Student: The target is a HicA family toxin of a type II toxin-antitoxin system, from a Chloroflexota bacterium.

Target sequence: MTLRSRYQRTLERIFARPTASDIRWAEVISLMRALDVEISEGSGSRVRFRRDTISAIVHRRHPRPVLSQPAVRTVANFFNDIGVSP

Starting antibody Fv, numbered sequentially along each chain: VH: QVQLQESGPGLVKPSETLSVTCTVSGGSNSGVIIIWGWIRQPPGKGLEWIGSIDHHGFTSYNPSLKSRVTISVDTSKNQFSLKLSSVTAADTAVYYCARGPLKYDRKRRRLDPIYLQHWGQGTLVTVSS VL: DIQMTQSPSTLSASVGDSVTITCRASQSISNYLAWYQQKPGKAPKLLIYKASTLQSGVPSRFSGSGSGTEFTLTISSLQPDDFATYYCQQDYTDFLTFGQGTKLEIK

A model of the two together, with the target as the first chain:
């Protein structure tokens, strides 16, 4: 599997039903960068994704390497709001 | 002004491990996924993809080499490395490092294919007793 | 694995000619094809990506076309600087592969 197709599959899995429980933070951060999404980390557990006037906040629970299912849903909704869907 | 430079041993004995390092200077990594790749070319022959790595350490390997290849990255030094174990004369080649962006195409709603915009000048590694 | 087959293996032409190099994939790869130029002793240089998109700084006499399984690189009005070896590359699935190369020689 190429790295491109790995990231493409991750994008597809973010929209999957039932909500995936194995989406890694590293992959989401890389996808956000590929989508020209601004990423900022606040104090504590907050991560903000922003593109243009649209933003979302998800909580990152260290040391967990994967997103919670609610965080996956928030990322999927953010992608929809910026016009990204598989 | 991205520049890539390979550094390798020149000569490796059969059955030993070939090791090449790519040092990256210039350029910015912000706002894009960067894929770093290793490619080799035996003298007078074509290009062969060895494998790739991203800044998170996720790898993809050519299946014919996967059992013998390890690619790693040291982001603090802007370096990525190739190790190929149990070498034979068939592994004699010029080894290139290269990089390219991974971008999303909003019109197609898909990630673009990987294409390698920047290449090092290559380093010859000869496997000989 | 996706096999990439180039034709011809060697092509002789004169300055001013138009030439076409073909790359065939063993299965559909959509438009996930790139073309590279390589001169002796030098690293490959990206010419075209996504089958037909010209890389920045590449002269417009280079053009690419095709989708699915058959792709072409066309060089119109061949210049001395264009005598080189050309490789196609796919990145659709499995792992990245190159064609075996086409050497363009001066007649």

Tutor: All structures here are computed, and so is every judgment that binding rises, falls or holds steady.

Student: Heavy S60 hydrogen-bonds to the backbone of target M1 and rests against T2 and L3, while light Y32 lies against target R4. What's the verdict on heavy S60I with light Y32Q?

Tutor: Unfavourable, with much weaker predicted binding. The mutant has no reliable pose, so its contacts are unknown. Isoleucine lacks serine's hydroxyl and glutamine lacks tyrosine's ring; either loss could matter.

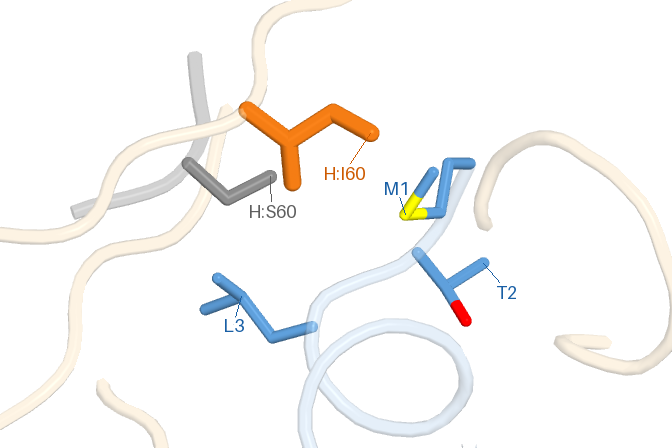
Heavy S60I beside target M1, T2 and L3, with the old side chain gray, the new one orange and target residues blue. The close-ups each come from a single predicted structure, whose polar contacts are dashed; the discussion ignores those that don't recur across predictions.

Student: Heavy L102, in CDR-H3, sits against target R4 and Y7. If we introduced L102Y, should we expect the binder to improve?

Tutor: No, expect a decline. The complex can't be modelled with confidence, but a long, rigid ring may fit poorly where leucine nestles.

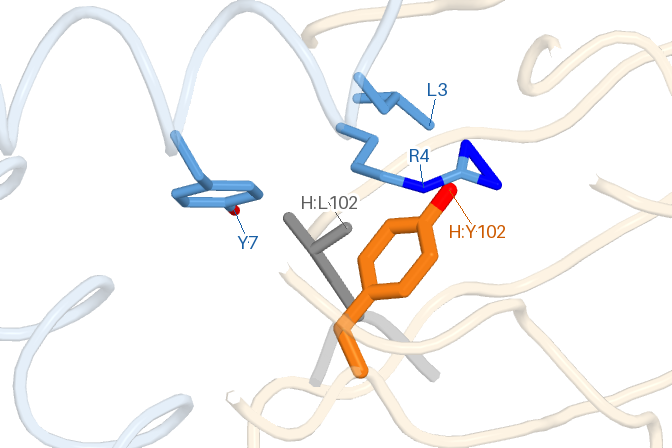
Heavy L102Y with target L3, R4 and Y7.

Student: Heavy K103 grazes target A34, and heavy Y104 covers target L11, L35 and V84. Does K103N with Y104R leave affinity intact?

Tutor: No, predicted affinity drops sharply, and no dependable pose emerges. Placing a charge on that hydrophobic patch is a plausible cause, though K103N may contribute.

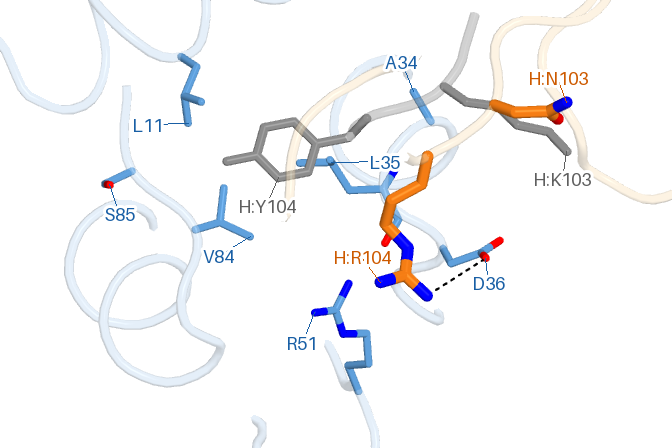
Heavy Y104R and K103N with target L11, A34, L35, D36, R51, V84 and S85.

Student: Heavy I114 touches target R4. Light D91 forms a salt bridge and a backbone hydrogen bond with R4, and hydrogen-bonds to target T2. Statement: heavy I114F with light D91G would impair recognition. True?

Tutor: True, recognition is predicted to suffer. The pose is uncertain, but glycine cannot supply the negative charge that pairs with R4, and phenylalanine might crowd that same arginine.

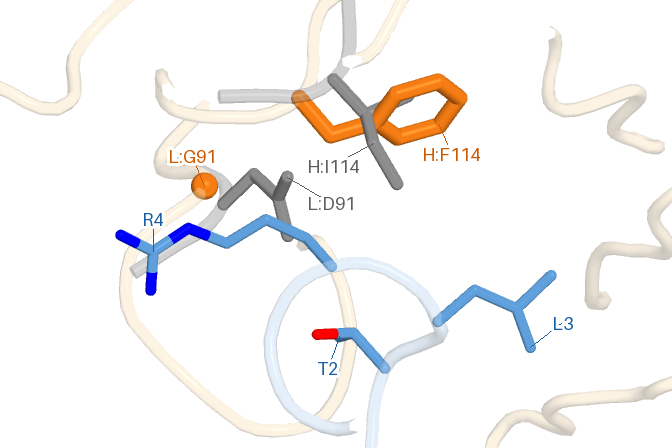
Light D91G and heavy I114F with target T2, L3 and R4.

Student: Heavy V32 brushes target R33. Heavy L111 lies against target Y7 and Q8, its backbone hydrogen-bonding to Q8. What's the verdict on V32F with L111F?

Tutor: Neutral. Predicted binding is about unchanged, so the baseline stays. F32 only skims R33 and A34. F111 keeps leucine's contacts and also reaches target R4, L31 and A34. There seems to be room for a ring, though the extra contact brings this pair no evident gain.

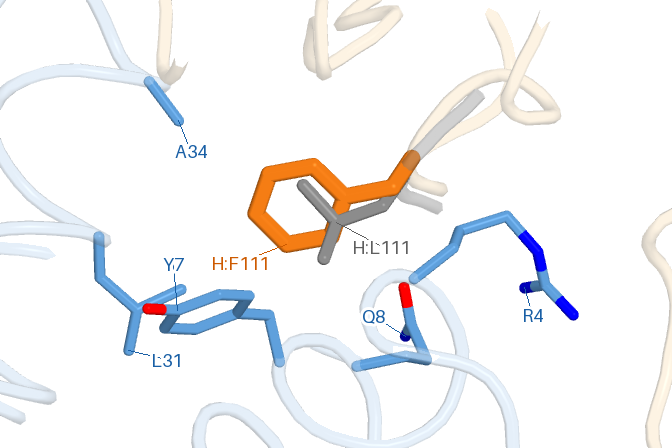
Heavy L111F with target R4, Y7, Q8, L31 and A34.

Student: Heavy Y104 covers the hydrophobic patch, and heavy R110 hardly reaches target Q8. If we introduced Y104W with R110Y, should we expect improvement?

Tutor: No, expect no meaningful change. W104 covers the same L11, L35 and V84, suggesting that another aromatic suits the patch. Y110 lies along Q8 and hydrogen-bonds to target R4. Meanwhile light Y32 leaves R4, and hydrogen bonds from heavy H55 to target R33 and light D91 to target T2 disappear. Gains and losses may cancel.

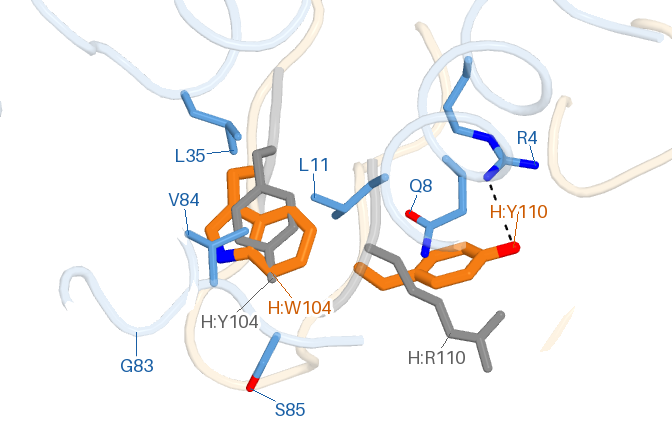
Heavy Y104W and R110Y with target R4, Q8, L11, L35, G83, V84 and S85.

Student: Back to heavy S60, on the target's first residues, and light Y32, on target R4. Does S60V with Y32Q leave affinity intact?

Tutor: No, computed affinity drops, with no trustworthy pose. The fall is smaller than with S60I and the same light substitution, so valine's smaller size may be easier to accommodate. Y32Q's share remains unknown.

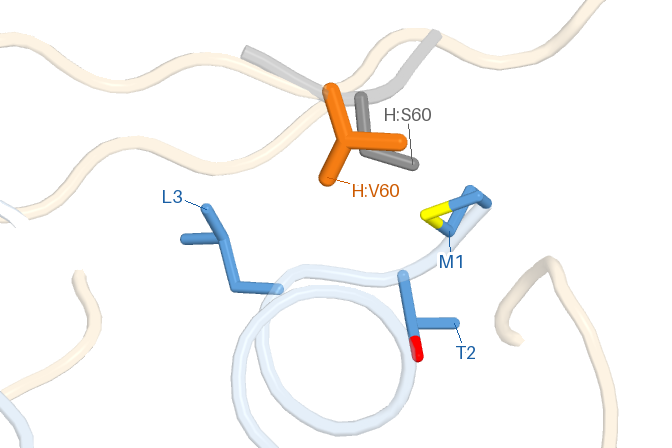
Heavy S60V with target M1, T2 and L3.

Student: Heavy D54 hydrogen-bonds to target Y7, and heavy L102 contacts Y7 and R4. Statement: D54G with L102K would impair recognition. True?

Tutor: True, and severely, by prediction. No convincing complex forms in the model. Glycine removes a hydrogen-bond partner for Y7, while lysine would bring positive charge near R4; either could be responsible.

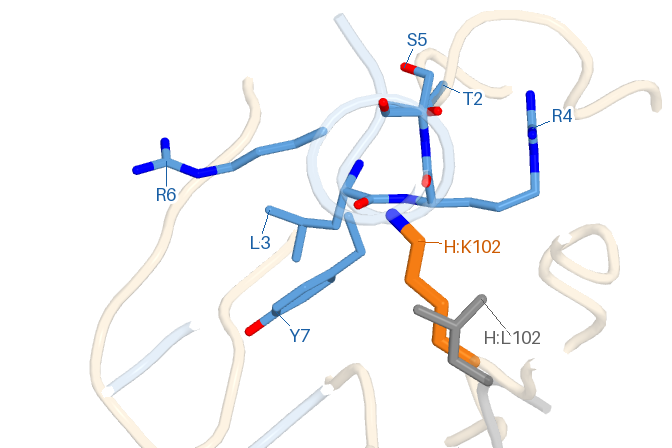
Heavy L102K, laid onto the baseline's pose, with target T2, L3, R4, S5, R6 and Y7.

Student: Heavy H55 hydrogen-bonds to target R33, and heavy Y104 rests on target L11, L35 and V84. What's the verdict on H55N with Y104D?

Tutor: Unfavourable: predicted binding is far weaker and the pose unresolved. Both charged replacements at 104 accompany large losses, whereas tryptophan is tolerated. That suggests a need for hydrophobic surface, although each comes with a second substitution.

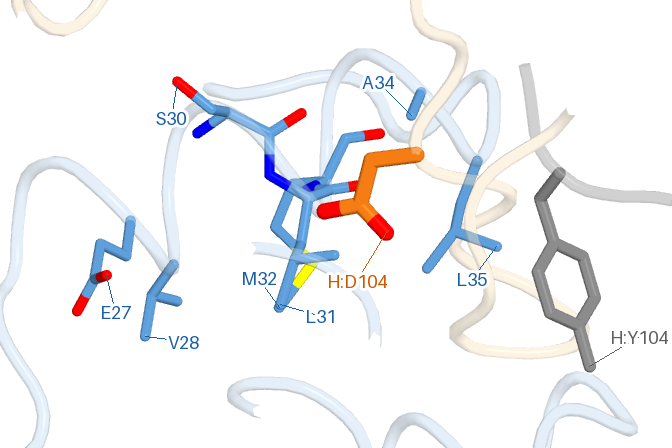
Heavy Y104D, laid onto the baseline's pose, with target E27, V28, S30, L31, M32, A34 and L35.

Student: Heavy S60 bonds to the backbone of target M1, and heavy R110 just brushes target Q8. If we introduced S60N with R110L, should we expect improvement?

Tutor: No, expect a decline, again without a secure pose. Asparagine is polar, so polarity alone may not suffice at 60. Every replacement there is larger than serine, hinting at limited space, but none is tested alone.

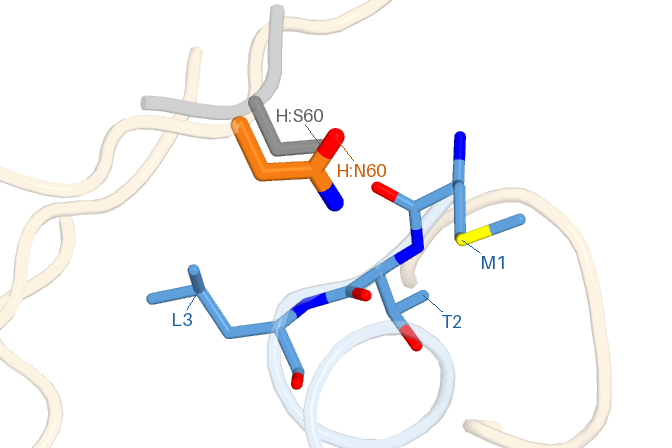
Heavy S60N with target M1, T2 and L3.

Student: Light T93, in CDR-L3, makes only glancing contact with target T2 and R4. Does T93Q leave affinity intact?

Tutor: Yes, predicted affinity is intact, and we keep the baseline. Glutamine touches the same residues just as lightly, so this side chain probably contributes little.

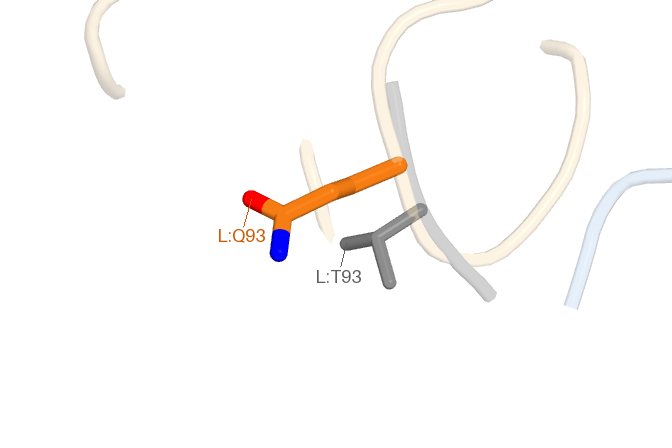
Light T93Q, with no target residue close enough to draw.

Student: Heavy R106 lies against target R51, a like charge, and hydrogen-bonds to the backbone of target I82. Heavy P113 grazes target R4. Statement: R106L with P113A would impair recognition. True?

Tutor: Not true; recognition is predicted to improve, and this mutant becomes the baseline. L106 settles against target L35, while A113 still only grazes R4. Trading charge repulsion for hydrophobic contact plausibly outweighs the lost hydrogen bonds to I82, from heavy H55 to target R33, and from heavy R109 to the target S85 side chain. Removing proline might also help the loop, so neither substitution gets sole credit.

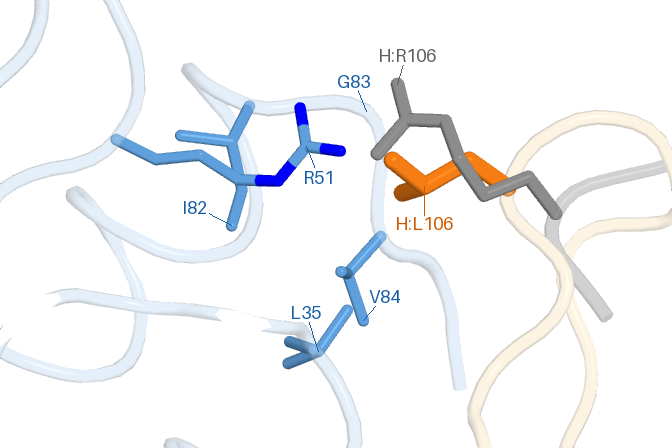
Heavy R106L with target L35, R51, I82, G83 and V84.

Student: In this baseline, heavy L102 still contacts target R4 and Y7, and heavy R109 skims target G83 and S85. What's the verdict on L102F with R109W?

Tutor: Unfavourable, with a large predicted loss and no credible pose. As with L102Y, a ring may fit badly at 102, though the bulky tryptophan could also be to blame.

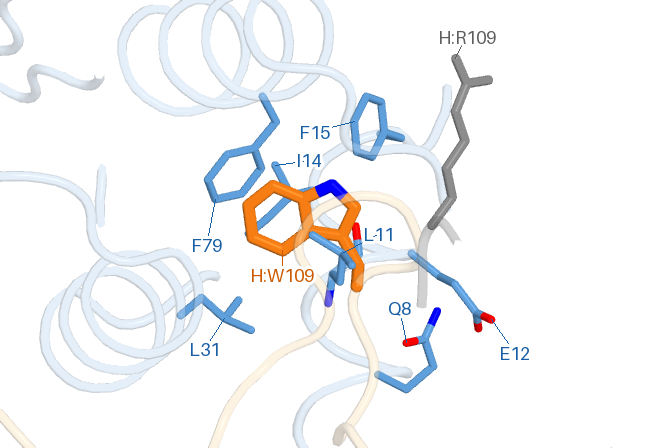
Heavy R109W, laid onto the baseline's pose, with target Q8, L11, E12, I14, F15, L31 and F79.

Student: Heavy L111 now leans on target R4, Y7 and Q8. If we introduced L111G, should we expect improvement?

Tutor: No, expect a steep decline from this substitution alone. The pose is unreliable, but glycine presumably leaves a gap against that helix and loosens the loop. Phenylalanine, tolerated earlier, would still fill the space.

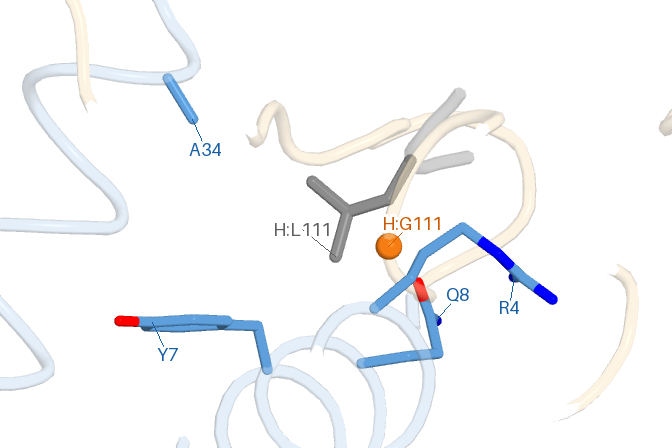
Heavy L111G with target R4, Y7, Q8 and A34.

Student: Heavy H56, in CDR-H2, touches target A26 and hydrogen-bonds to target S30. Does H56N leave affinity intact?

Tutor: No, predicted affinity actually increases, so H56N joins the baseline. Asparagine keeps those contacts and adds hydrogen bonds to target Y7 and the A26 backbone. Its compact amide, both donor and acceptor, seems to match these polar groups better than histidine's ring.

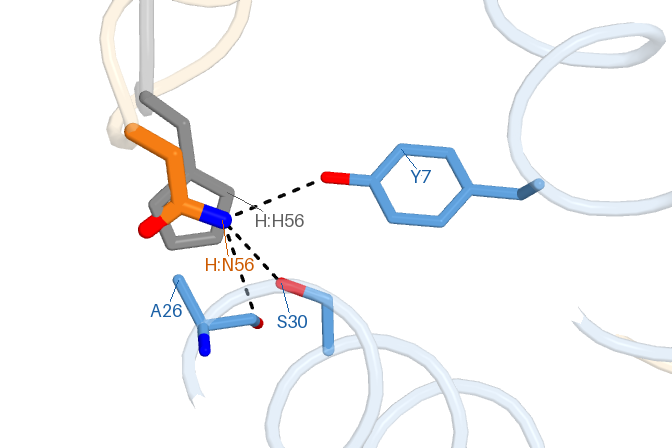
Heavy H56N with target Y7, A26 and S30.

Student: Heavy V32 barely reaches target R33, and light T93 brushes target T2, R4 and S5. Statement: heavy V32G with light T93S would impair recognition. True?

Tutor: Not true; the prediction is better recognition, and both enter the baseline. G32 forms a backbone-to-backbone hydrogen bond with R33, while S93 only grazes R4. Nearby contacts shift too: heavy T59 bonds backbone to backbone with target L3, and heavy F58 meets target Y7, while heavy S60 loses its bond to target M1 and heavy L111 its bond to target Q8. Glycine's flexibility may permit a closer approach, but the serine's effect can't be separated out.

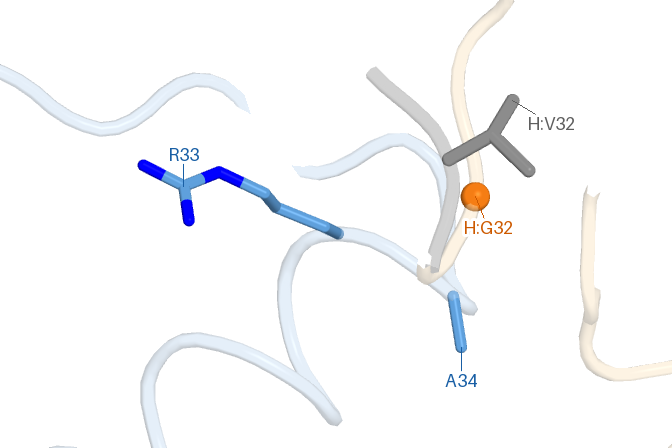
Heavy V32G with target R33 and A34.

Student: Heavy I53 lightly touches target L3, and the backbone of heavy D112 hydrogen-bonds to target R4. What's the verdict on I53D with D112W?

Tutor: Unfavourable, with far weaker predicted binding and no well-defined pose. Those contacts don't explain so large a loss. Aspartate might disturb CDR-H2's packing, or tryptophan might reshape CDR-H3.

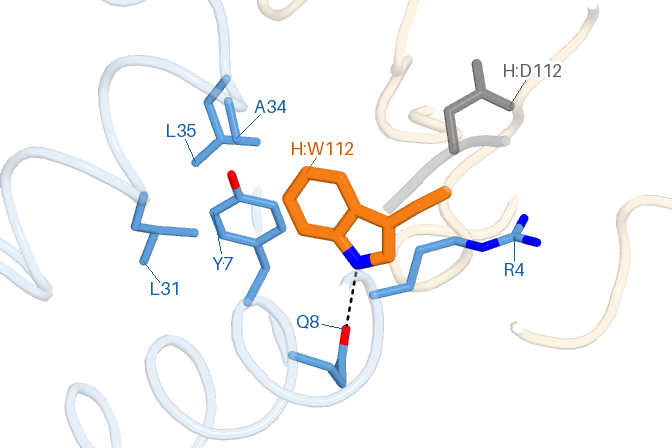
Heavy D112W with target R4, Y7, Q8, L31, A34 and L35.

Student: Which design comes out best overall?

Tutor: The one carrying heavy V32G, H56N, R106L and P113A with light T93S. Its modelled interface is confident, and it is predicted to bind far better than the start.

Final sequence: VH: QVQLQESGPGLVKPSETLSVTCTVSGGSNSGGIIIWGWIRQPPGKGLEWIGSIDHNGFTSYNPSLKSRVTISVDTSKNQFSLKLSSVTAADTAVYYCARGPLKYDLKRRRLDAIYLQHWGQGTLVTVSS VL: DIQMTQSPSTLSASVGDSVTITCRASQSISNYLAWYQQKPGKAPKLLIYKASTLQSGVPSRFSGSGSGTEFTLTISSLQPDDFATYYCQQDYSDFLTFGQGTKLEIK

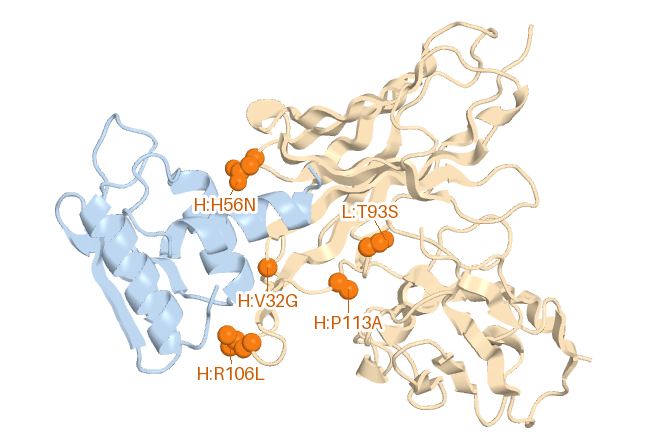
The final complex, target pale blue and binder pale orange, with side chains that differ from the start as orange spheres.

Student: So what does this target want from a binder?

Tutor: The predictions favor surrounding target R4 with an acidic partner at light D91, backbone hydrogen bonds from light D91, light Y92 and heavy D112, and packing from heavy L102 and L111. Leucine looks preferable at 102, while 111 appears to need hydrophobic bulk.

Around target L11, L35 and V84, they favor an aromatic at heavy 104, with leucine alongside at 106. Target Y7 and S30 suit compact hydrogen-bonding groups, heavy D54 for Y7 and N56 for both, flanked by heavy I33 and F58. Small residues look suitable where the backbones approach: heavy G32 at target R33, and heavy S60 at target T2 and L3.

They disfavor tyrosine at heavy 102 and glycine at heavy 111. Less certainly, since these come from paired substitutions, they argue against charge on the hydrophobic patch, positive charge beside target R51, extra bulk at heavy 60 and losing the salt bridge to target R4.